# Fitting a helical minibinder to a DUF1854 protein

This site asks a binder to cover nonpolar side chains while also satisfying the charges and exposed loop backbone scattered among them. Covering a greasy patch can pay well, but stripping water from a polar group is costly unless a new partner takes its place. The target is a DUF1854 domain-containing protein from Thermoprotei, and the binder is a helical miniprotein of 75 residues.

Target sequence: MSLQEFIKKLNLVDPKKVQIIYDEKRNALKILVDGVKYYNIVPRKPFPFSRPYFIIFADKEGAEVCAVKDYRELDKDSREALEKMLSRIYFIPLIKKIKKIVYRAGEYVWLVETDRGEREFVARGRKSIQYFPGGRIIIFDKYDNVYELRLDKLDKKSMEYLALIL

Starting binder: NREALYAAADQLLTLSDSFKEVRARYRRGGISPAEFRRLARFRRRRLRQIVRGFPPEIREFFRELYEEIREDISR

Predicted structure:
Amino acid sequence: MSLQEFIKKLNLVDPKKVQIIYDEKRNALKILVDGVKYYNIVPRKPFPFSRPYFIIFADKEGAEVCAVKDYRELDKDSREALEKMLSRIYFIPLIKKIKKIVYRAGEYVWLVETDRGEREFVARGRKSIQYFPGGRIIIFDKYDNVYELRLDKLDKKSMEYLALIL
Amino acid sequence: NREALYAAADQLLTLSDSFKEVRARYRRGGISPAEFRRLARFRRRRLRQIVRGFPPEIREFFRELYEEIREDISR
Repeated sequence: MSLQEFIKKLNLVDPKKVQIIYDEKRNALKILVDGVKYYNIVPRKPFPFSRPYFIIFADKEGAEVCAVKDYRELDKDSREALEKMLSRIYFIPLIKKIKKIVYRAGEYVWLVETDRGEREFVARGRKSIQYFPGGRIIIFDKYDNVYELRLDKLDKKSMEYLALIL
Repeated sequence: NREALYAAADQLLTLSDSFKEVRARYRRGGISPAEFRRLARFRRRRLRQIVRGFPPEIREFFRELYEEIREDISR
């Protein structure tokens, strides 16, 4: 099956016909799609690395209600509501500096400075690192937490640590 | 499982996008023909490794996408 055929089986809707409110009390979305209201909706990113703006809206049991190809096309208030909930689900710290990487007991211990503060995590080396276009790198720790860094923005010492693993 | 299908598609698309960036750099003269051929071979090998790791039903589901990406890498 082609990817186009697979995506067409999703109920794709025009983002301009979707209105979204974040229900903070329930930690869920209320969405209005073409005049139909849905409650207790959870947004999901099916393609977080290749298509980061593609969103599936599903109920809490996982039944998919609809999808948008690019949530940046939502109206301002709906986009802000969606992004607020997405930031709670898909927290990805951006590594600004690698302070050190130490090999210990068959694993690599990373000490990093991120946009969300200092983090220490354990990773399994090169297999935990994925490369993306534009120098974007995603690192998975041993507990499946996710961290991002940008090669073009690292200082010299950070690059030296990273090179030892790559 | 739908989560597994989404994850597989994301992996395949990421590799496809990565190759398209390499080809764009080659066409702008940013890498040599020899370097381009090496990077293309690496991505073809990586594509096979990714697909080999899929469960059989997922591999069959994405057979056409796999072929499309493989042909694109081979020009």

Every structure and outcome here comes from computer models of the complex, and none is measured. The binder meets the target with helices 1 and 3. Each step makes one change to the baseline, the best design so far, and is compared with it.

## 1. Tyr6 to Lys

Binder Tyr6, on helix 1, lies against the target's Phe6, Leu10, Pro46, Phe47, Ile56 and Glu64, and hydrogen-bonds to that glutamate. Changing it to Lys is predicted to be very harmful. The model can no longer place the binder reliably. Lysine could in principle pair with the glutamate, but a thin, charged chain is probably a poor substitute for a ring in such nonpolar surroundings.

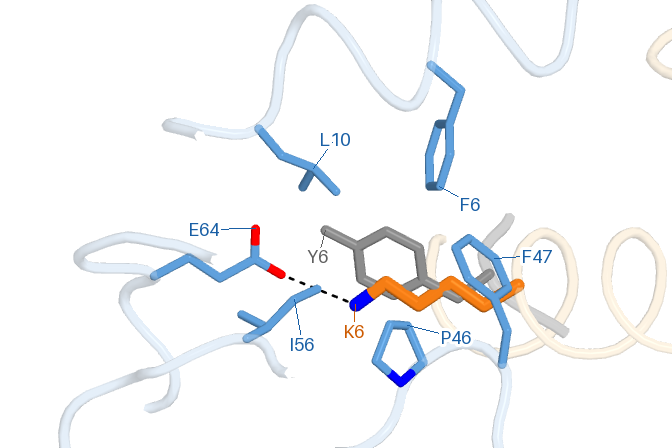
Tyr6 to Lys near target Phe6, Leu10, Pro46, Phe47, Ile56 and Glu64, with the old side chain gray, the new one orange and target residues blue. In every panel, a dashed line is a polar contact in that particular model; the text counts only contacts that most of the models share.

## 2. Asp10 to Asn

One turn along, binder Asp10 rests against target Phe47 and Phe49, hydrogen-bonding to Ser50 and to the backbone of Phe49 and Ser50. With Asn here, the design scores far below the baseline. Its placement is too uncertain to give contacts. The loop likely offers backbone NH groups to the carboxylate, and Asn both loses the charge and swaps an accepting oxygen for a donor.

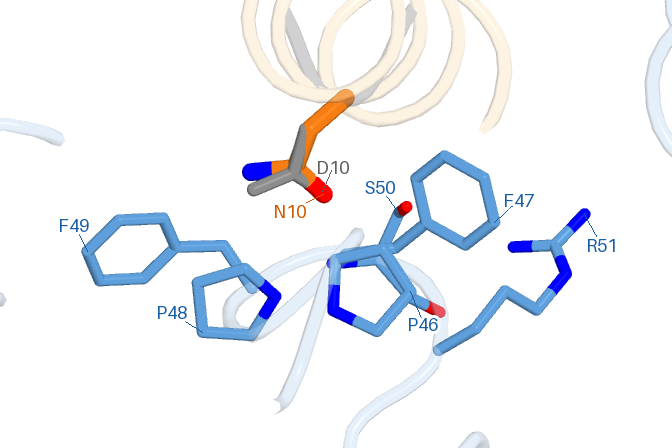
Asp10 to Asn, laid onto the earlier pose, beside target Pro46 through Arg51.

## 3. Asp10 to Glu

Glu lengthens the same loop-bound aspartate by one carbon while keeping its charge. The modelled interaction gets weaker. Glu retains the hydrogen bonds and adds contact with target Pro48, so the contacts alone do not explain the loss. The longer chain may pay in strain or flexibility to reach the same spot.

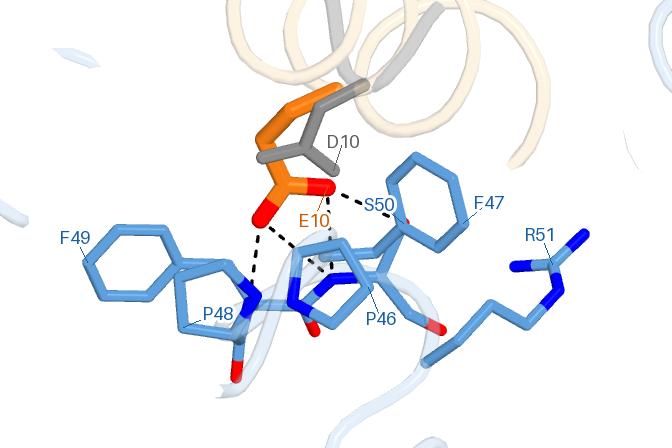
Asp10 to Glu beside target Pro46 through Arg51.

## 4. Asp17 to Gln

Farther along helix 1, binder Asp17 forms a salt bridge with target Arg51. The Gln variant ranks lower. It touches target Ser50 and hydrogen-bonds to its backbone, but the salt bridge is gone, and a neutral bond apparently does not make up for it.

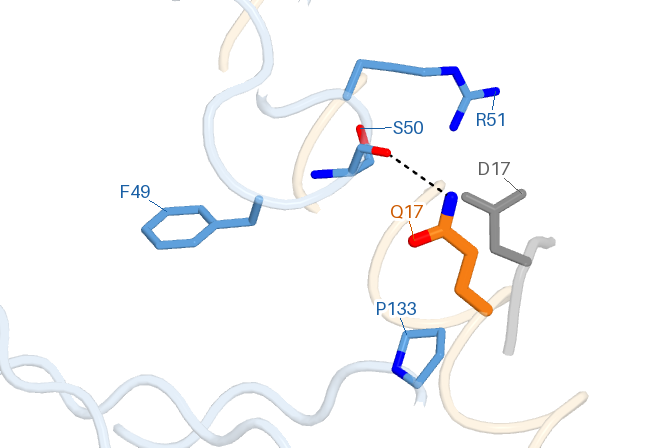
Asp17 to Gln near target Phe49, Ser50, Arg51 and Pro133.

## 5. Glu64 to Gln

The binder has its own Glu64, on helix 3, which touches target Met1, hydrogen-bonds to the backbone of Ser2 and sits near the like-charged Glu5. Replacing it with Gln is predicted to be harmless, with no clear gain. Gln lies against Met1 and Ser2 without the hydrogen bond. Relief from repulsion may offset that loss, or neither may matter much.

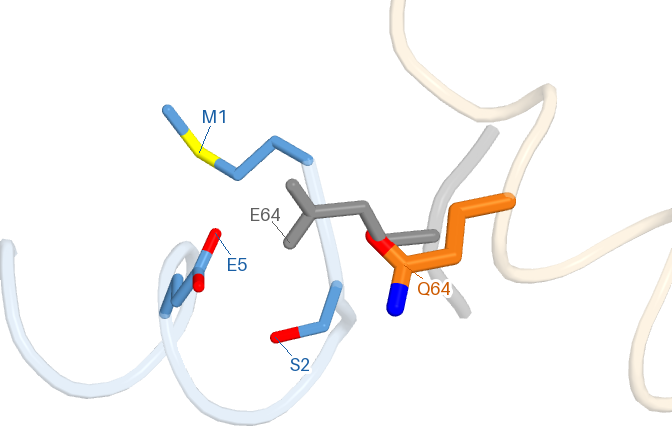
Binder Glu64 to Gln near target Met1, Ser2 and Glu5.

## 6. Glu64 to Asp

Asp shortens the same binder glutamate, which reaches target Met1 and Ser2. This design scores about level with the baseline. Asp only grazes Met1, which suggests that this position contributes little either way.

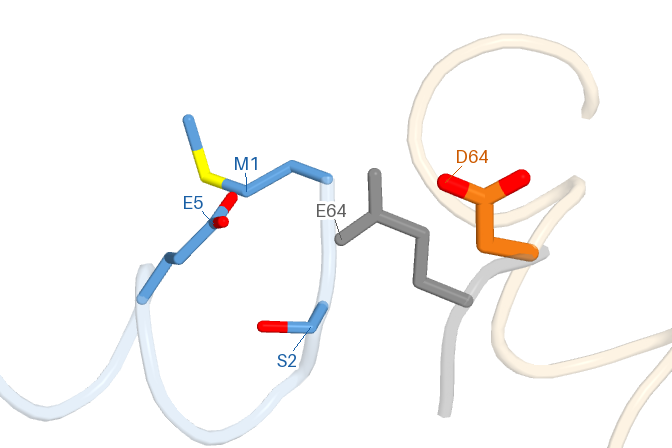
Binder Glu64 to Asp near target Met1, Ser2 and Glu5.

## 7. Phe61 to Val

Binder Phe61, also on helix 3, contacts target Met1 and Phe6 and shares a main-chain hydrogen bond with Met1. Val leaves the ranking essentially unchanged. Only the packing against Met1 remains, so the ring seems dispensable at this edge of the site.

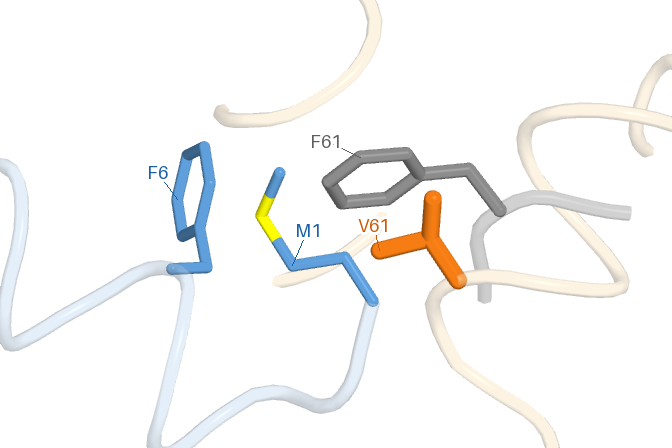
Phe61 to Val near target Met1 and Phe6.

## 8. Asp17 to Asn

Asn keeps the size of binder Asp17, the partner of target Arg51, but removes its charge. The change is predicted to be harmful. Asn touches target Pro133, the salt bridge disappears, and binder Leu13 loses contact with target Ser50. Since neutral amides of both lengths fall short, charge is the likely requirement.

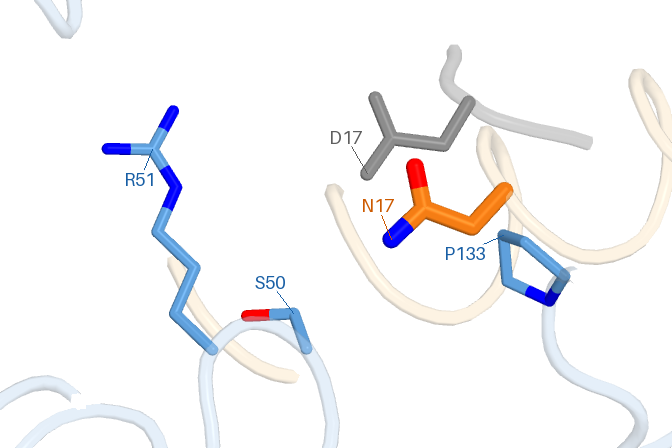
Asp17 to Asn near target Ser50, Arg51 and Pro133.

## 9. Glu3 to Trp

Near the start of helix 1, binder Glu3 makes a salt bridge with target Arg44. With Trp in its place, the modelled interaction gets stronger, and this design becomes the baseline. The indole lies along target Arg44, Lys45 and Pro46, while binder Ala9 eases away from target Phe47. Proline and the aliphatic stems of basic residues suit a broad ring, and covering them is probably worth more than the original ion pair.

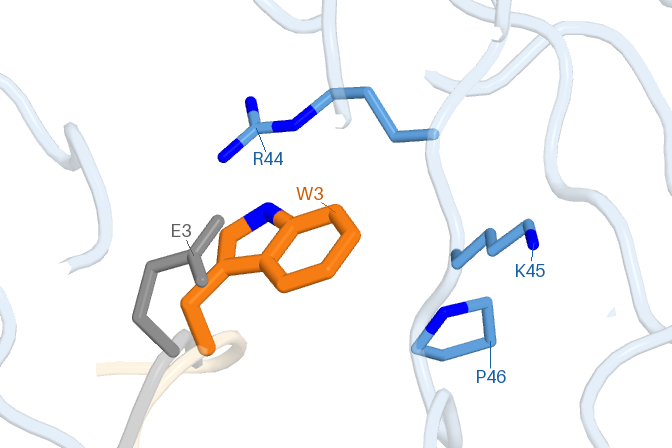
Glu3 to Trp near target Arg44, Lys45 and Pro46, with the old binder laid onto the new pose.

## 10. Asp10 to Asn, with Trp3 present

In the new baseline, binder Asp10 still hydrogen-bonds to the target's loop at Phe49 and Ser50. Changing it to Asn gives a design that ranks lower. Asn keeps only contact with target Phe47, and the binder shifts. Its Trp3 leaves target Lys45 and Pro46 for Glu64 and the backbone of Gly62, while its Tyr6 loses Phe47 and gains packing against Glu64. The carboxylate appears to hold the helix in register.

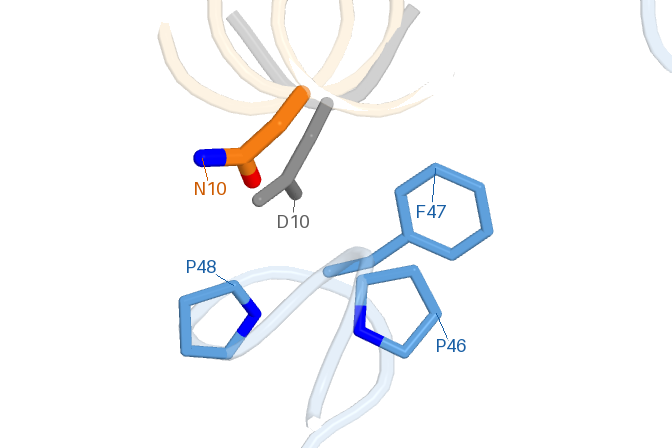
Asp10 to Asn near target Pro46, Phe47 and Pro48, with the old binder laid onto the new pose.

## 11. Asp10 to Val

Val puts a branched, nonpolar group where binder Asp10 meets target Phe47, Phe49 and Ser50. The variant scores far below the baseline. The binder adopts another orientation, with Val just brushing target Arg44. Despite the nearby phenylalanines, this position seems to need a hydrogen-bond acceptor.

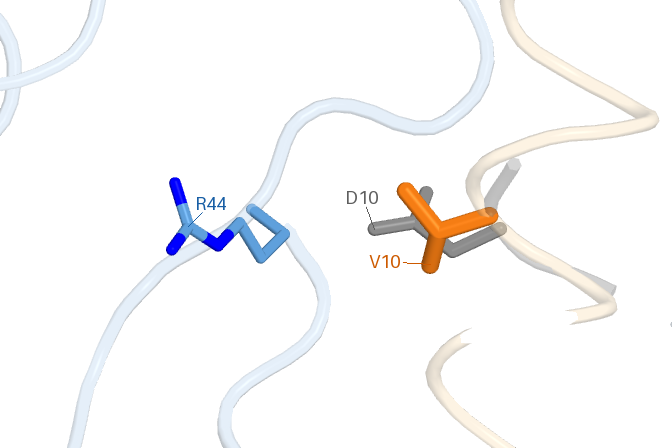
Asp10 to Val near target Arg44, with the old binder laid onto the new pose.

## 12. Gln11 to Glu

Binder Gln11, on helix 1, makes only glancing contact with target Gln130. Glu is predicted to be neutral in effect. It sits more closely against Gln130 but forms no salt bridge or hydrogen bond, which may be why nothing is gained.

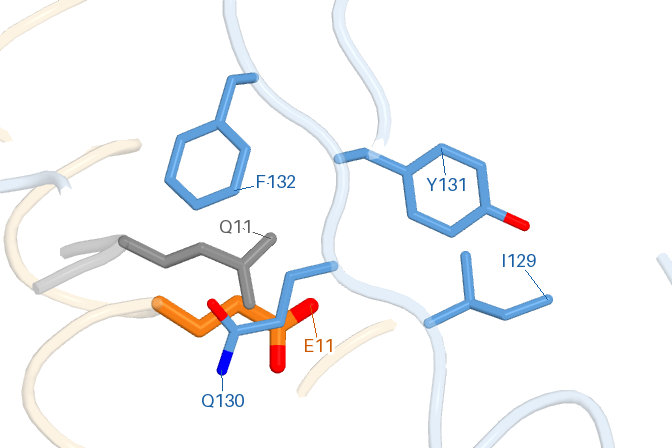
Gln11 to Glu near target Ile129, Gln130, Tyr131 and Phe132.

## 13. Asp10 to Ser

Ser replaces the carboxylate of binder Asp10, bonded to target Phe49 and Ser50, with a short hydroxyl. The modelled interaction gets much weaker. Ser touches only target Phe47. Binder Leu13 also gains contact with Phe47, and binder Ser18 and Glu21 reach target Gln130 and Phe132 respectively, without making up the loss. Polarity alone appears insufficient without aspartate's charge and reach.

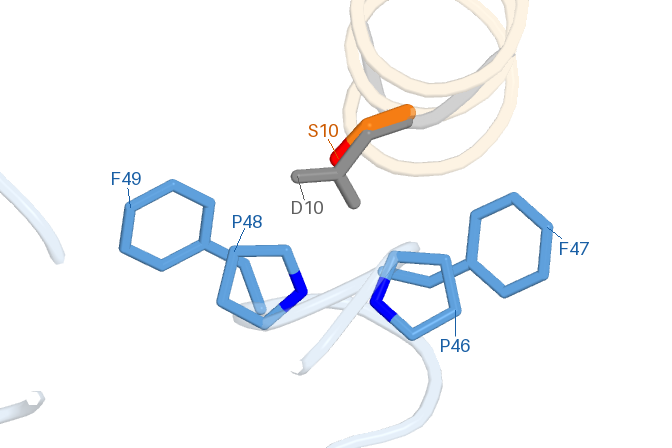
Asp10 to Ser near target Pro46 through Phe49, with the old binder laid onto the new pose.

## 14. Arg2 to Val

Binder Arg2, at the tip of helix 1, forms a salt bridge with target Glu64. The Val variant ranks about the same as the baseline. Val contacts target Phe6, while the salt bridge goes, along with the hydrogen bonds from binder Tyr6 to target Glu64 and binder Phe61 to target Met1. The new nonpolar contact may balance those losses.

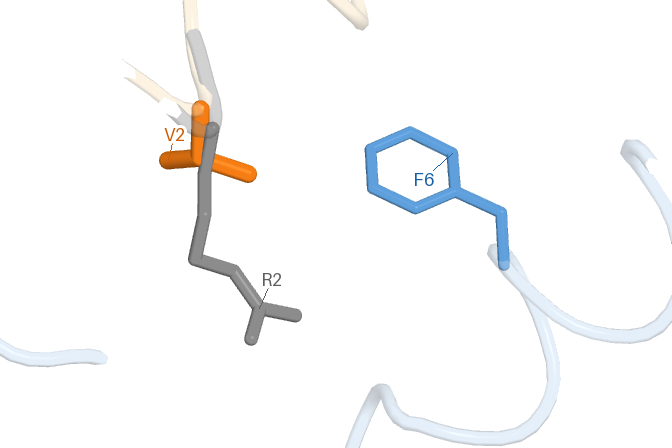
Arg2 to Val near target Phe6, with the old binder laid onto the new pose.

## 15. Ala9 to Leu

Binder Ala9, on helix 1, hardly reaches target Phe47. Enlarging it to Leu is predicted to be helpful, and the change is kept. Leu settles against Phe47, probably filling space that a methyl group leaves open. Binder Arg2 gains contact with target Phe6, and binder Phe61 takes over from Leu13 against target Leu3 while losing its main-chain bond to Met1.

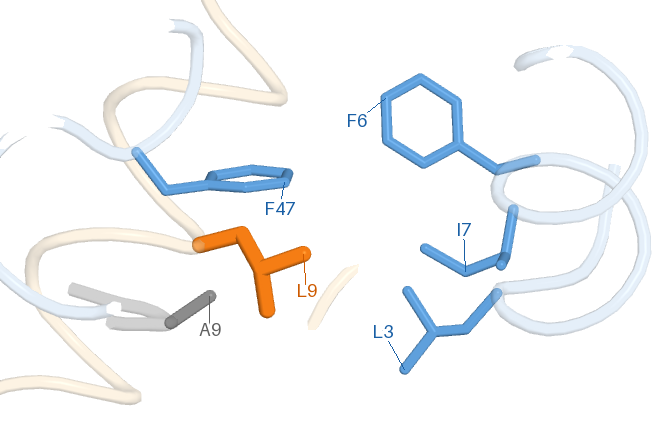
Ala9 to Leu near target Leu3, Phe6, Ile7 and Phe47.

## The resulting design

The best design carries Glu3 to Trp and Ala9 to Leu, and it ranks far higher than the start. In its confidently modelled interface, Trp3 also reaches target Ile56 and hydrogen-bonds to target Glu64.

Final binder: NRWALYAALDQLLTLSDSFKEVRARYRRGGISPAEFRRLARFRRRRLRQIVRGFPPEIREFFRELYEEIREDISR

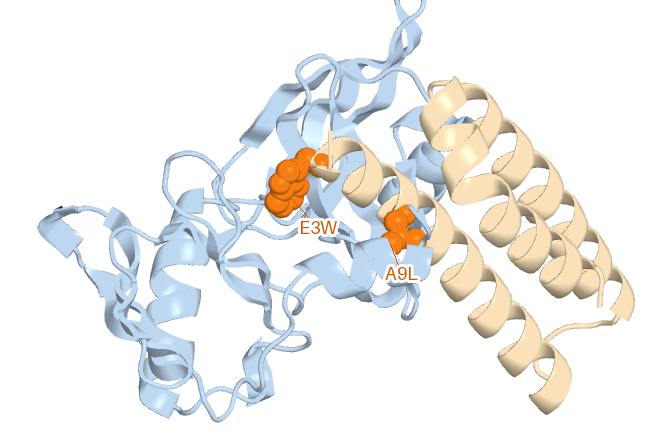
The final complex, with the target pale blue, the binder pale orange and the changed side chains as orange spheres.

## What this target wants

The predictions favor a binder that does most of its work with one face of helix 1. They favor Tyr at position 6 in the nonpolar patch around target Phe6 and Phe47, a broad ring at position 3 over target Arg44 to Pro46, and a larger aliphatic side chain at position 9 against Phe47. Alongside these they favor aspartates at position 10, fitted to the target's Phe49–Ser50 loop, and at position 17, paired with target Arg51.

The models argue against Lys at position 6, neutral amides at 17 and every replacement tried at 10, even Glu. Binder positions 2, 11, 61 and 64 tolerate the changes tested. Salt bridges need judging individually: the one to target Arg51 appears worth protecting, while those to target Arg44 and Glu64 can be traded for nonpolar contact.